Scientist: The target is a Class I SAM-dependent methyltransferase: MAFTESDVYNNEAFFKQYMKRRYRENSPNESIEKPAFFQLIGDVKGKKILDLGCGDAKFGEELLEKDCHSYTGIEGSELMYENAKKQLENQNGTVHFLNLKDYTYPPATFDLVTSRLALHYIEHLDTIFQNVFQTLKTNGTFTFSVQHPVITSSFESLQTSDKRTSWLVDDYFKLGKRVEPWIDQEVIKYHRTTEEYFTLLQQAGFTITSLKEATPNPAYFQNEEEYKRRLRIPLFLLFSCTK

The starting minibinder is: GVMEKLEDMLEKFLAILKKYGASEEIRELHREMFEEFVEENKEREPEKFARLAMQYLFFSFEEWKIENYY

In silico complex, binder last:
Amino acid sequence: MAFTESDVYNNEAFFKQYMKRRYRENSPNESIEKPAFFQLIGDVKGKKILDLGCGDAKFGEELLEKDCHSYTGIEGSELMYENAKKQLENQNGTVHFLNLKDYTYPPATFDLVTSRLALHYIEHLDTIFQNVFQTLKTNGTFTFSVQHPVITSSFESLQTSDKRTSWLVDDYFKLGKRVEPWIDQEVIKYHRTTEEYFTLLQQAGFTITSLKEATPNPAYFQNEEEYKRRLRIPLFLLFSCTK
Amino acid sequence: GVMEKLEDMLEKFLAILKKYGASEEIRELHREMFEEFVEENKEREPEKFARLAMQYLFFSFEEWKIENYY
Repeated sequence: MAFTESDVYNNEAFFKQYMKRRYRENSPNESIEKPAFFQLIGDVKGKKILDLGCGDAKFGEELLEKDCHSYTGIEGSELMYENAKKQLENQNGTVHFLNLKDYTYPPATFDLVTSRLALHYIEHLDTIFQNVFQTLKTNGTFTFSVQHPVITSSFESLQTSDKRTSWLVDDYFKLGKRVEPWIDQEVIKYHRTTEEYFTLLQQAGFTITSLKEATPNPAYFQNEEEYKRRLRIPLFLLFSCTK
Repeated sequence: GVMEKLEDMLEKFLAILKKYGASEEIRELHREMFEEFVEENKEREPEKFARLAMQYLFFSFEEWKIENYY
């Protein structure tokens, strides 16, 4: 294929728009975490669902499309809350603009509680787990995902190229706050070991039924080299448990 | 004004991306994505617009880290 300089410039602009779309669509959240999450929650038909840290509620729209009974999302980000309200417009879904600690959890109300990539921001996760236990019906299920403890142990790894093939694990057994600088503020995440998550769930009264580290499935990858890279570093930890 | 504040946020964000190893191509992609956000939201009340812009950059950074840094 031969191009003139004008054709190269036009293709460069078109290529940039293509790369923006592809960048957004190929996120590990979509190719790795989400498929594993759907495997854990199974059939949602007829279920009353509470989603903690719902983001823009695209997940909620998918659950409604799968005929859940109702969807309630809790979101602390104003931007994400606005996007979520628009997403769920004219559907049997609601979103509350609240921190998870400020929501009033009604007793024995939900069949399924979900939380995707939100709970590693929560300082007092024991309280959240107790609230989730309270708000679930008997035999109700709680399924959540967090950044993997391998990742949250230390954010000191540096990258000087496009793709990371290894991760520095340090301070793994030092539970608690991890701080990243963010423009004029600090971003705080809370590192917990896999064992700590397990223990907090048991202390809240849950029976843990599944643990997944979201093994990448080649069917969700267009690029073999990216698939192979994702086999090297676990990004996500998922739990499913029952009341 | 608000536009000067947003430009300052963007430059600091791009500096953070650079610190974390993002290439010039990736940083330019993020600049373009933020400029699209700005165009879509420029009619909003200035203080709210600034809050939403900071949140937008935060989620963009978290997403970039998952794709490229981790």

Colleague: All structures and binding effects here are model predictions, so experiments might show something different.

Scientist: What does I26M+E63D do? Binder Ile26 has no steady contact, and Glu63 grazes target Tyr23 and Arg24.

Colleague: The pair is predicted to strengthen binding and becomes the running best. Met26 packs against target Tyr23, while Asp63 only brushes Tyr23 and Asn29. Methionine's longer reach may help, but the mutations' effects can't be separated.

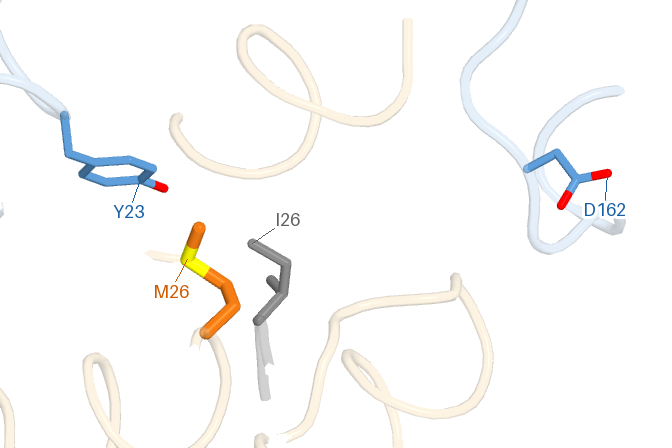
I26M near target Tyr23 and Asp162, with the old side chain gray, the new one orange and target residues blue. The close-ups each come from a single predicted structure, whose polar contacts are dashed; only those that persist from model to model count as bonds in the text.

Scientist: And F59K? Binder Phe59 rests against target Ser77 and Met80.

Colleague: It is predicted to weaken binding, so Phe59 stays. Lysine still touches Met80 but loses Ser77, and binder Gln55 also loses its hydrogen bond to that serine. A flexible, charged chain probably fills this spot less well than a ring.

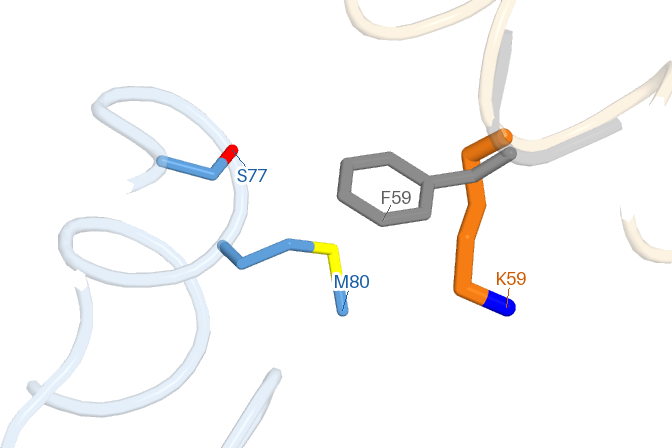
F59K with target Ser77 and Met80.

Scientist: What about A50L+I66M? Binder Ala50 has no lasting contact; Ile66 touches target Pro28 and hydrogen-bonds through its backbone to Arg230.

Colleague: Together they are predicted to strengthen binding, and both join the running best. Met66 keeps those contacts and adds target Phe236, plausibly because its unbranched chain reaches farther. Leu50 makes no steady contact, though it could contribute by stabilizing the binder.

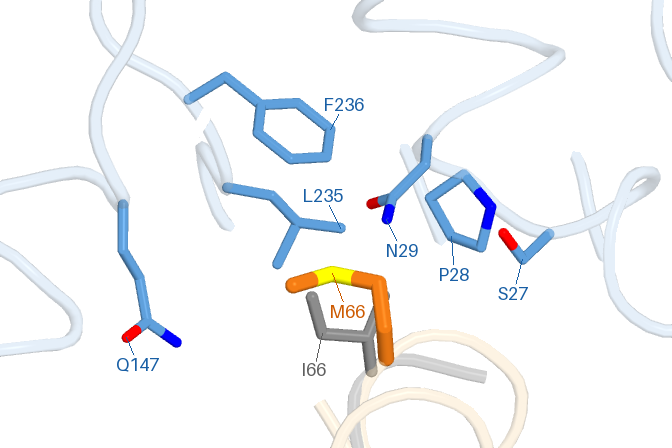
I66M among target residues including Pro28, Leu235 and Phe236.

Scientist: Take E67L. Binder Glu67 lies against target Ser27, with a backbone hydrogen bond to Arg230.

Colleague: Predicted binding is essentially unchanged, and Glu67 stays. Leucine packs against target Tyr23 and Asn26, with backbone bonds to Arg229 and Arg230. Bonding through the backbone may explain why this side chain can be swapped.

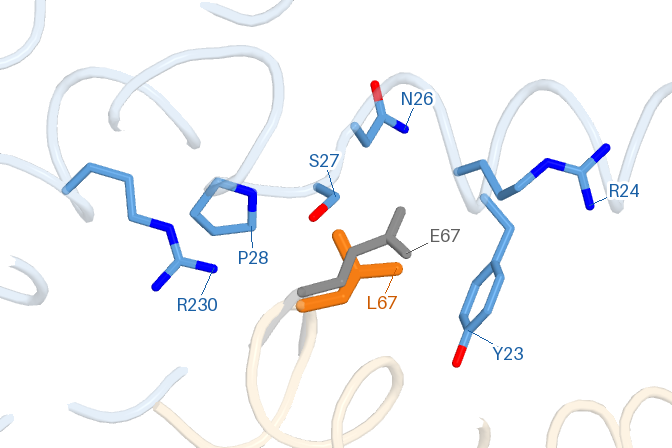
E67L with target residues including Tyr23, Asn26, Ser27 and Arg230.

Scientist: How does E36K+Q55L fare? Binder Glu36 has no steady partner here. Gln55 hydrogen-bonds to target Ser77 and the backbone of Glu78 and Leu79, and packs against Leu79.

Colleague: This step is predicted to weaken binding greatly and is dropped. Leu55 retains the packing but cannot make those hydrogen bonds. That seems the likelier cause, though Lys36, also without a steady partner, could share the blame.

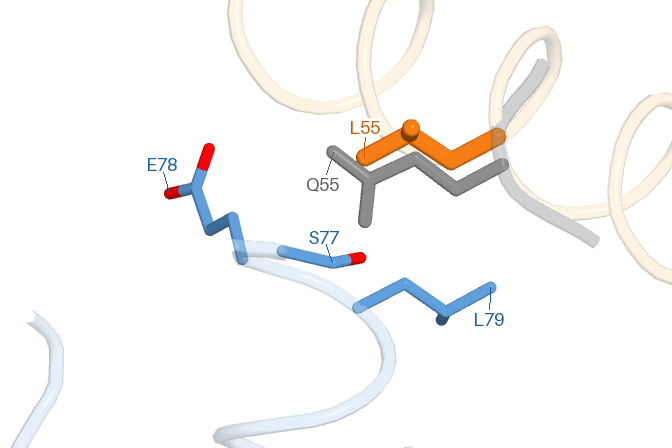
Q55L with target Ser77, Glu78 and Leu79.

Scientist: Consider L57M+E67Y. Binder Leu57 packs against target Trp182, and Glu67 still contacts Ser27 and Arg230.

Colleague: The combination is predicted to weaken binding sharply, so neither is kept. Met57 still touches Trp182, and Tyr67 has the same partners as the tolerated leucine. Binder Tyr69 loses a hydrogen bond to target Ser157's backbone, but the contacts hardly explain so large a drop.

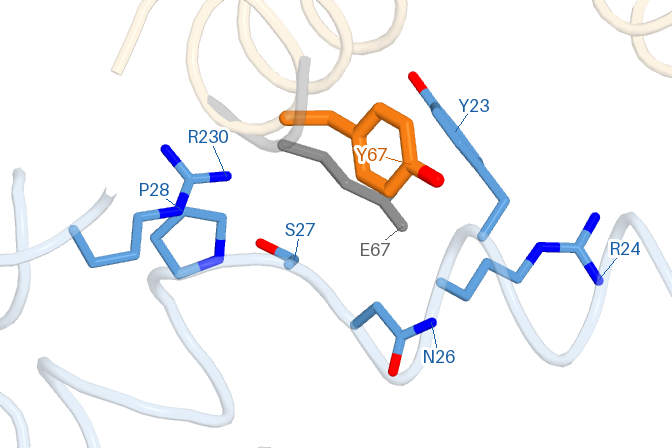
E67Y with target residues including Tyr23, Asn26, Ser27 and Arg230.

Scientist: What happens with F59L+Y70F? Binder Phe59 touches target Ser77 and Met80. Tyr70 packs against target Gln147, Ile151 and Trp167, with backbone bonds to Arg229 and Arg230.

Colleague: They are predicted to weaken binding substantially and are discarded. Leu59 loses Ser77, as lysine does. Phe70 keeps Trp167 but shifts toward target Thr165, Ser166, Arg232 and Ile233. Tyrosine's hydroxyl may help seat the ring, though either mutation could be responsible.

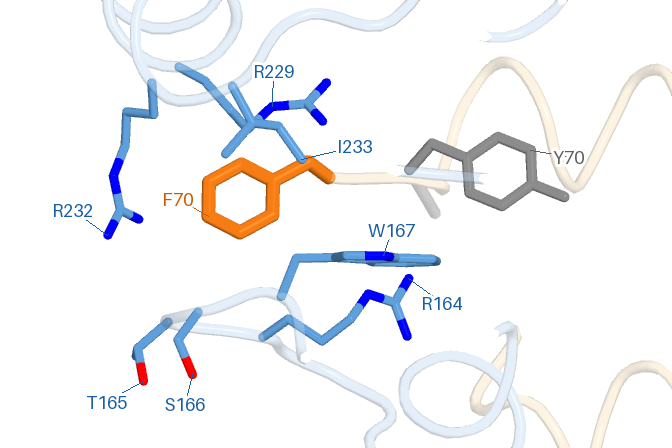
Y70F with target residues including Thr165, Trp167, Arg232 and Ile233.

Scientist: And K12L+E32M? Binder Lys12 packs against target Ile183 and forms a salt bridge with Asp184; Glu32 has no stable contact.

Colleague: These are predicted to weaken binding, so the running best stands. Leu12 keeps Ile183 but forfeits the salt bridge. Met32 gains packing with target Glu12, Phe15 and Lys16, apparently too little to compensate, unless it is itself unfavorable.

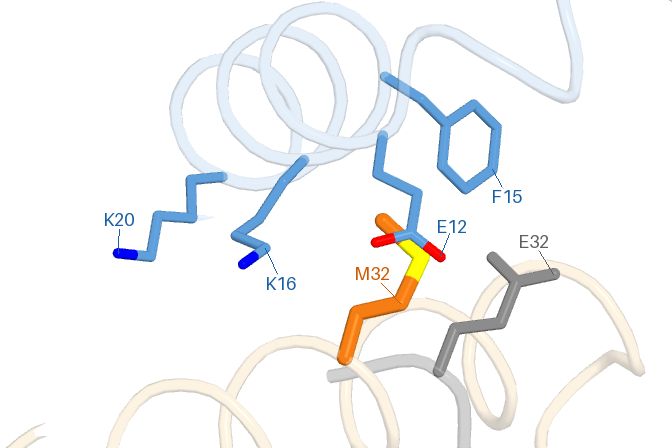
E32M with target Glu12, Phe15, Lys16 and Lys20.

Scientist: What about E36D+E40D? Neither binder glutamate holds a steady contact.

Colleague: Predicted binding stays about level, and the pair isn't adopted. Neither aspartate finds a lasting partner. Shortening these side chains while keeping their charge presumably disturbs little.

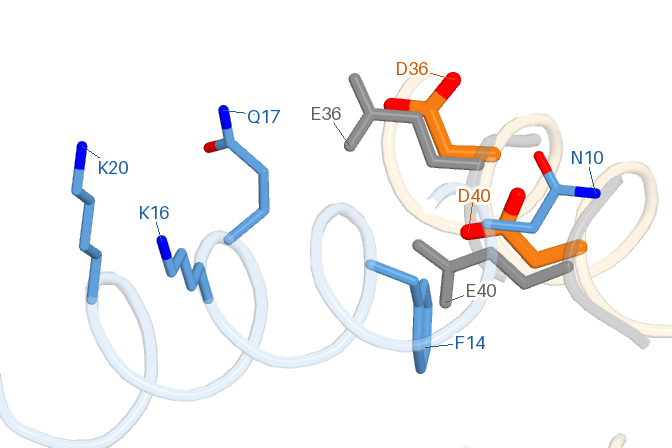
E36D+E40D near target residues including Lys16, Gln17 and Lys20.

Scientist: Now H30F. Binder His30 has no consistent target contact in the running best.

Colleague: This mutation is predicted to strengthen binding and is carried forward. Phe30 has no consistent contact either, but binder Leu29 now packs against target Lys16, and binder Glu32 forms a salt bridge with it. The benefit may be indirect, with the more hydrophobic ring settling the second helix.

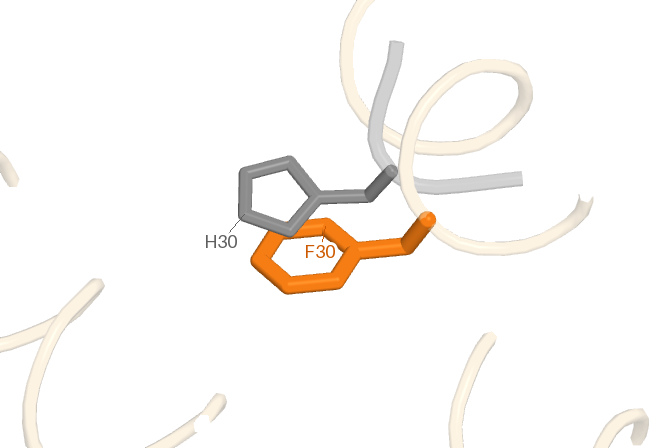
H30F, with no target residue close enough to be drawn.

Scientist: What does F61E do? Binder Phe61 packs against target Trp182.

Colleague: It is predicted to weaken binding severely and is rejected. No reliable bound arrangement emerges, so its contacts are uncertain. Putting a charge where two aromatic rings meet probably disrupts an important hydrophobic patch.

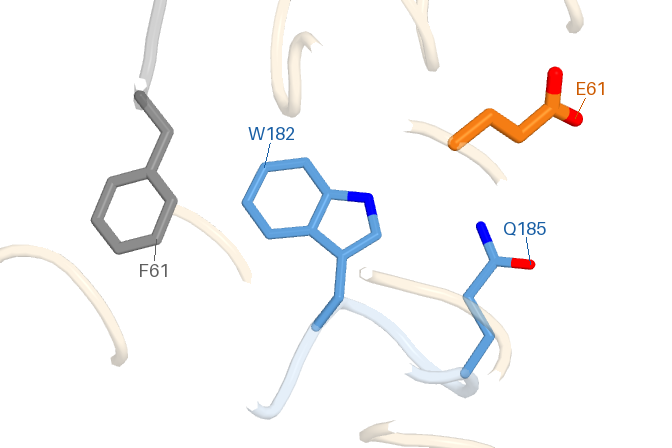
F61E laid onto the earlier design's pose, with target Trp182 and Gln185.

Scientist: How about G21S+F58M? Binder Gly21 skims target Gln159, while Phe58 packs against Tyr121, Trp182 and Val187.

Colleague: The pair is predicted to weaken binding considerably and is left out. Met58 loses target Tyr121, as does binder Glu62's hydrogen bond, and Ser21 merely grazes target Ser161. Methionine may fill the site poorly, but replacing a flexible loop glycine could also hurt.

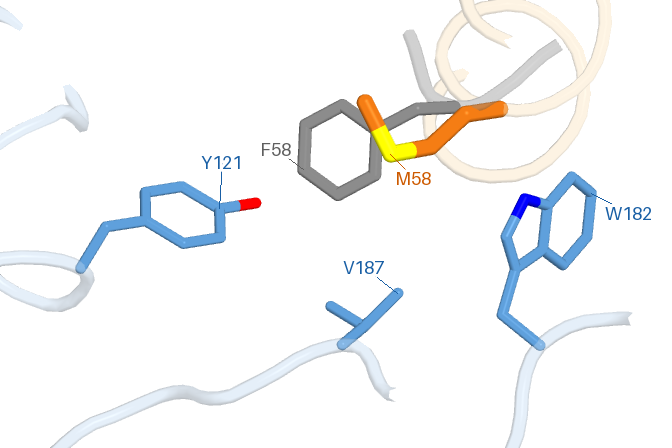
F58M with target Tyr121, Trp182 and Val187.

Scientist: And Y70R? Binder Tyr70 now hydrogen-bonds to target Gln147 and Lys189, packs against Gln147, Ile151, Phe155 and Trp167, and bonds through its backbone to Arg230.

Colleague: Alone, it is predicted to weaken binding greatly, so tyrosine remains. Arg70 gives up those contacts and packs only against target Ile233. The pocket seems to suit a ring with a polar tip better than a long, positive chain.

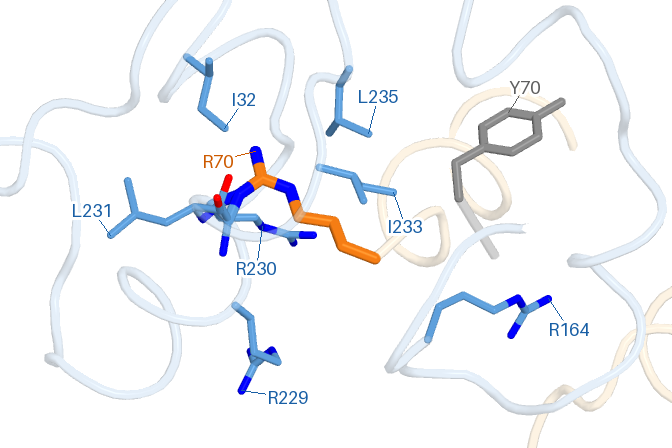
Y70R, with the old binder laid onto the new pose, near target residues including Arg230, Ile233 and Leu235.

Scientist: What about E62R? Binder Glu62 hydrogen-bonds to target Tyr121 and pairs with Lys189, but sits near the like-charged Glu180.

Colleague: The charge reversal is predicted to weaken binding drastically and isn't kept. Arg62 only brushes target Met80 and Tyr121, and binder Phe58 loses its Tyr121 packing. Glutamate's hydrogen bond and salt bridge apparently outweigh any repulsion from Glu180.

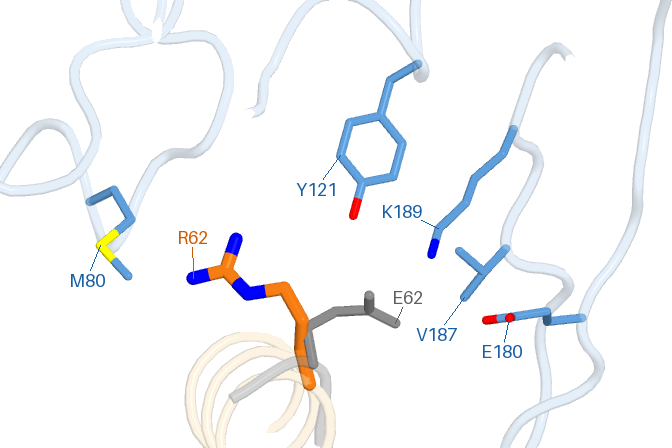
E62R with target residues including Tyr121, Glu180 and Lys189.

Scientist: Take Q55K. Binder Gln55 still has its hydrogen bonds along target Ser77, Glu78 and Leu79.

Colleague: Lysine there is predicted to weaken binding severely, and glutamine stays. The variant has no dependable docked position. Glutamine's amide both donates and accepts hydrogen bonds, which neither lysine nor leucine can match, and that may be what this site needs.

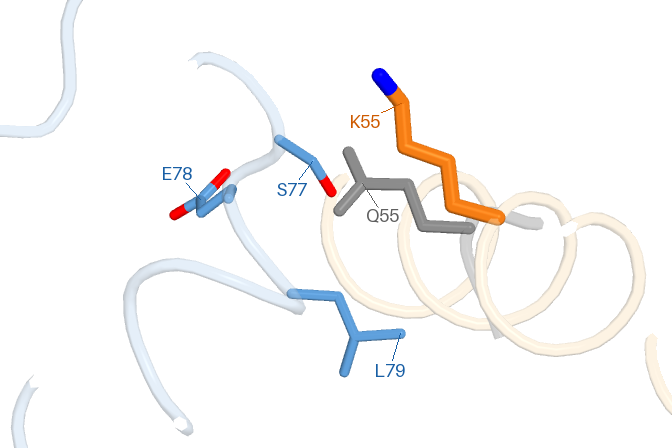
Q55K with target Ser77, Glu78 and Leu79.

Scientist: And D63E, restoring the starting residue? Binder Asp63 currently forms a salt bridge with target Arg22.

Colleague: The reversion is predicted to weaken binding, so Asp63 is retained. Glu63 pairs with target Arg24 instead, and binder Glu67 loses its own bridge to that arginine. The shorter aspartate may let each acid have a separate partner.

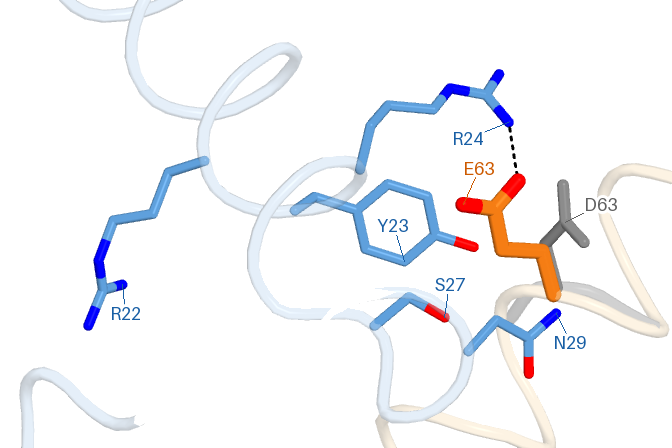
D63E with target residues including Arg22 and Arg24.

Scientist: What of F58Y+Y70I? Binder Phe58 sits against target Tyr121, Trp182 and Val187, and Tyr70 occupies the pocket by Gln147 and Trp167.

Colleague: This step is predicted to weaken binding and is set aside. Tyr58 keeps the packing and hydrogen-bonds to target Tyr121, while binder Glu62 loses that bond. Ile70 moves to target Thr165, Ser166, Arg232 and Ile233. Leaving the pocket is a plausible cause, but Tyr58's own effect is unresolved.

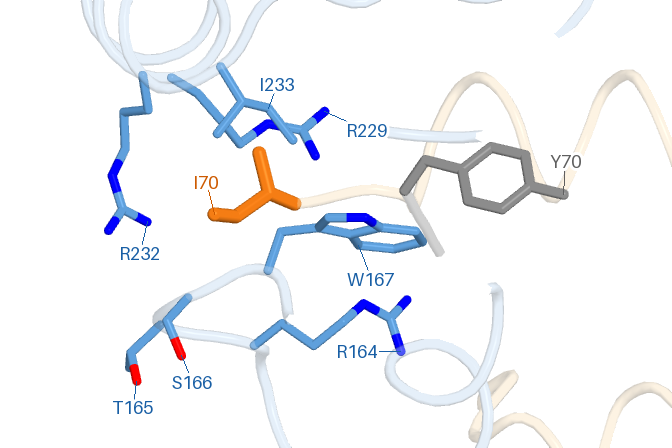
Y70I, with the old binder laid onto the new pose, near target residues including Thr165, Arg232 and Ile233.

Scientist: Which design is best overall?

Colleague: The one carrying I26M+H30F+A50L+E63D+I66M, which is predicted to bind far more strongly than the start, with a confidently modelled interface: GVMEKLEDMLEKFLAILKKYGASEEMRELFREMFEEFVEENKEREPEKFLRLAMQYLFFSFEDWKMENYY

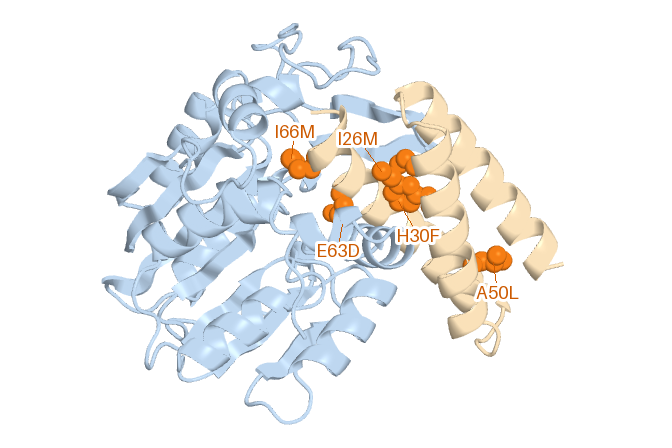
The final complex, with the target pale blue, the binder pale orange and side chains that differ from the start as orange spheres.

Scientist: So what does this target want from a binder?

Colleague: The predictions favor a hydrophobic cluster around target Trp182, made of binder Phe13, Ile16, Met54, Leu57, Phe58 and Phe61, with Phe59 against target Met80. They also favor specific polar partners: binder Gln55 for target Ser77 and the adjoining backbone, Glu62 for target Tyr121 and Lys189, and the short Asp63 for target Arg22. Binder Tyr70 supplies both ring and hydroxyl to the pocket by target Gln147 and Trp167.

Binder Phe30 appears to help indirectly. Met26, Leu50 and Met66 are favored only as members of pairs, as is keeping Lys12 opposite target Asp184. There is some latitude for aspartate at binder positions 36 and 40 and leucine at 67. The predictions argue most clearly against charged replacements for binder Gln55, Phe59 and Phe61, reversing Glu62's charge, and giving up Tyr70.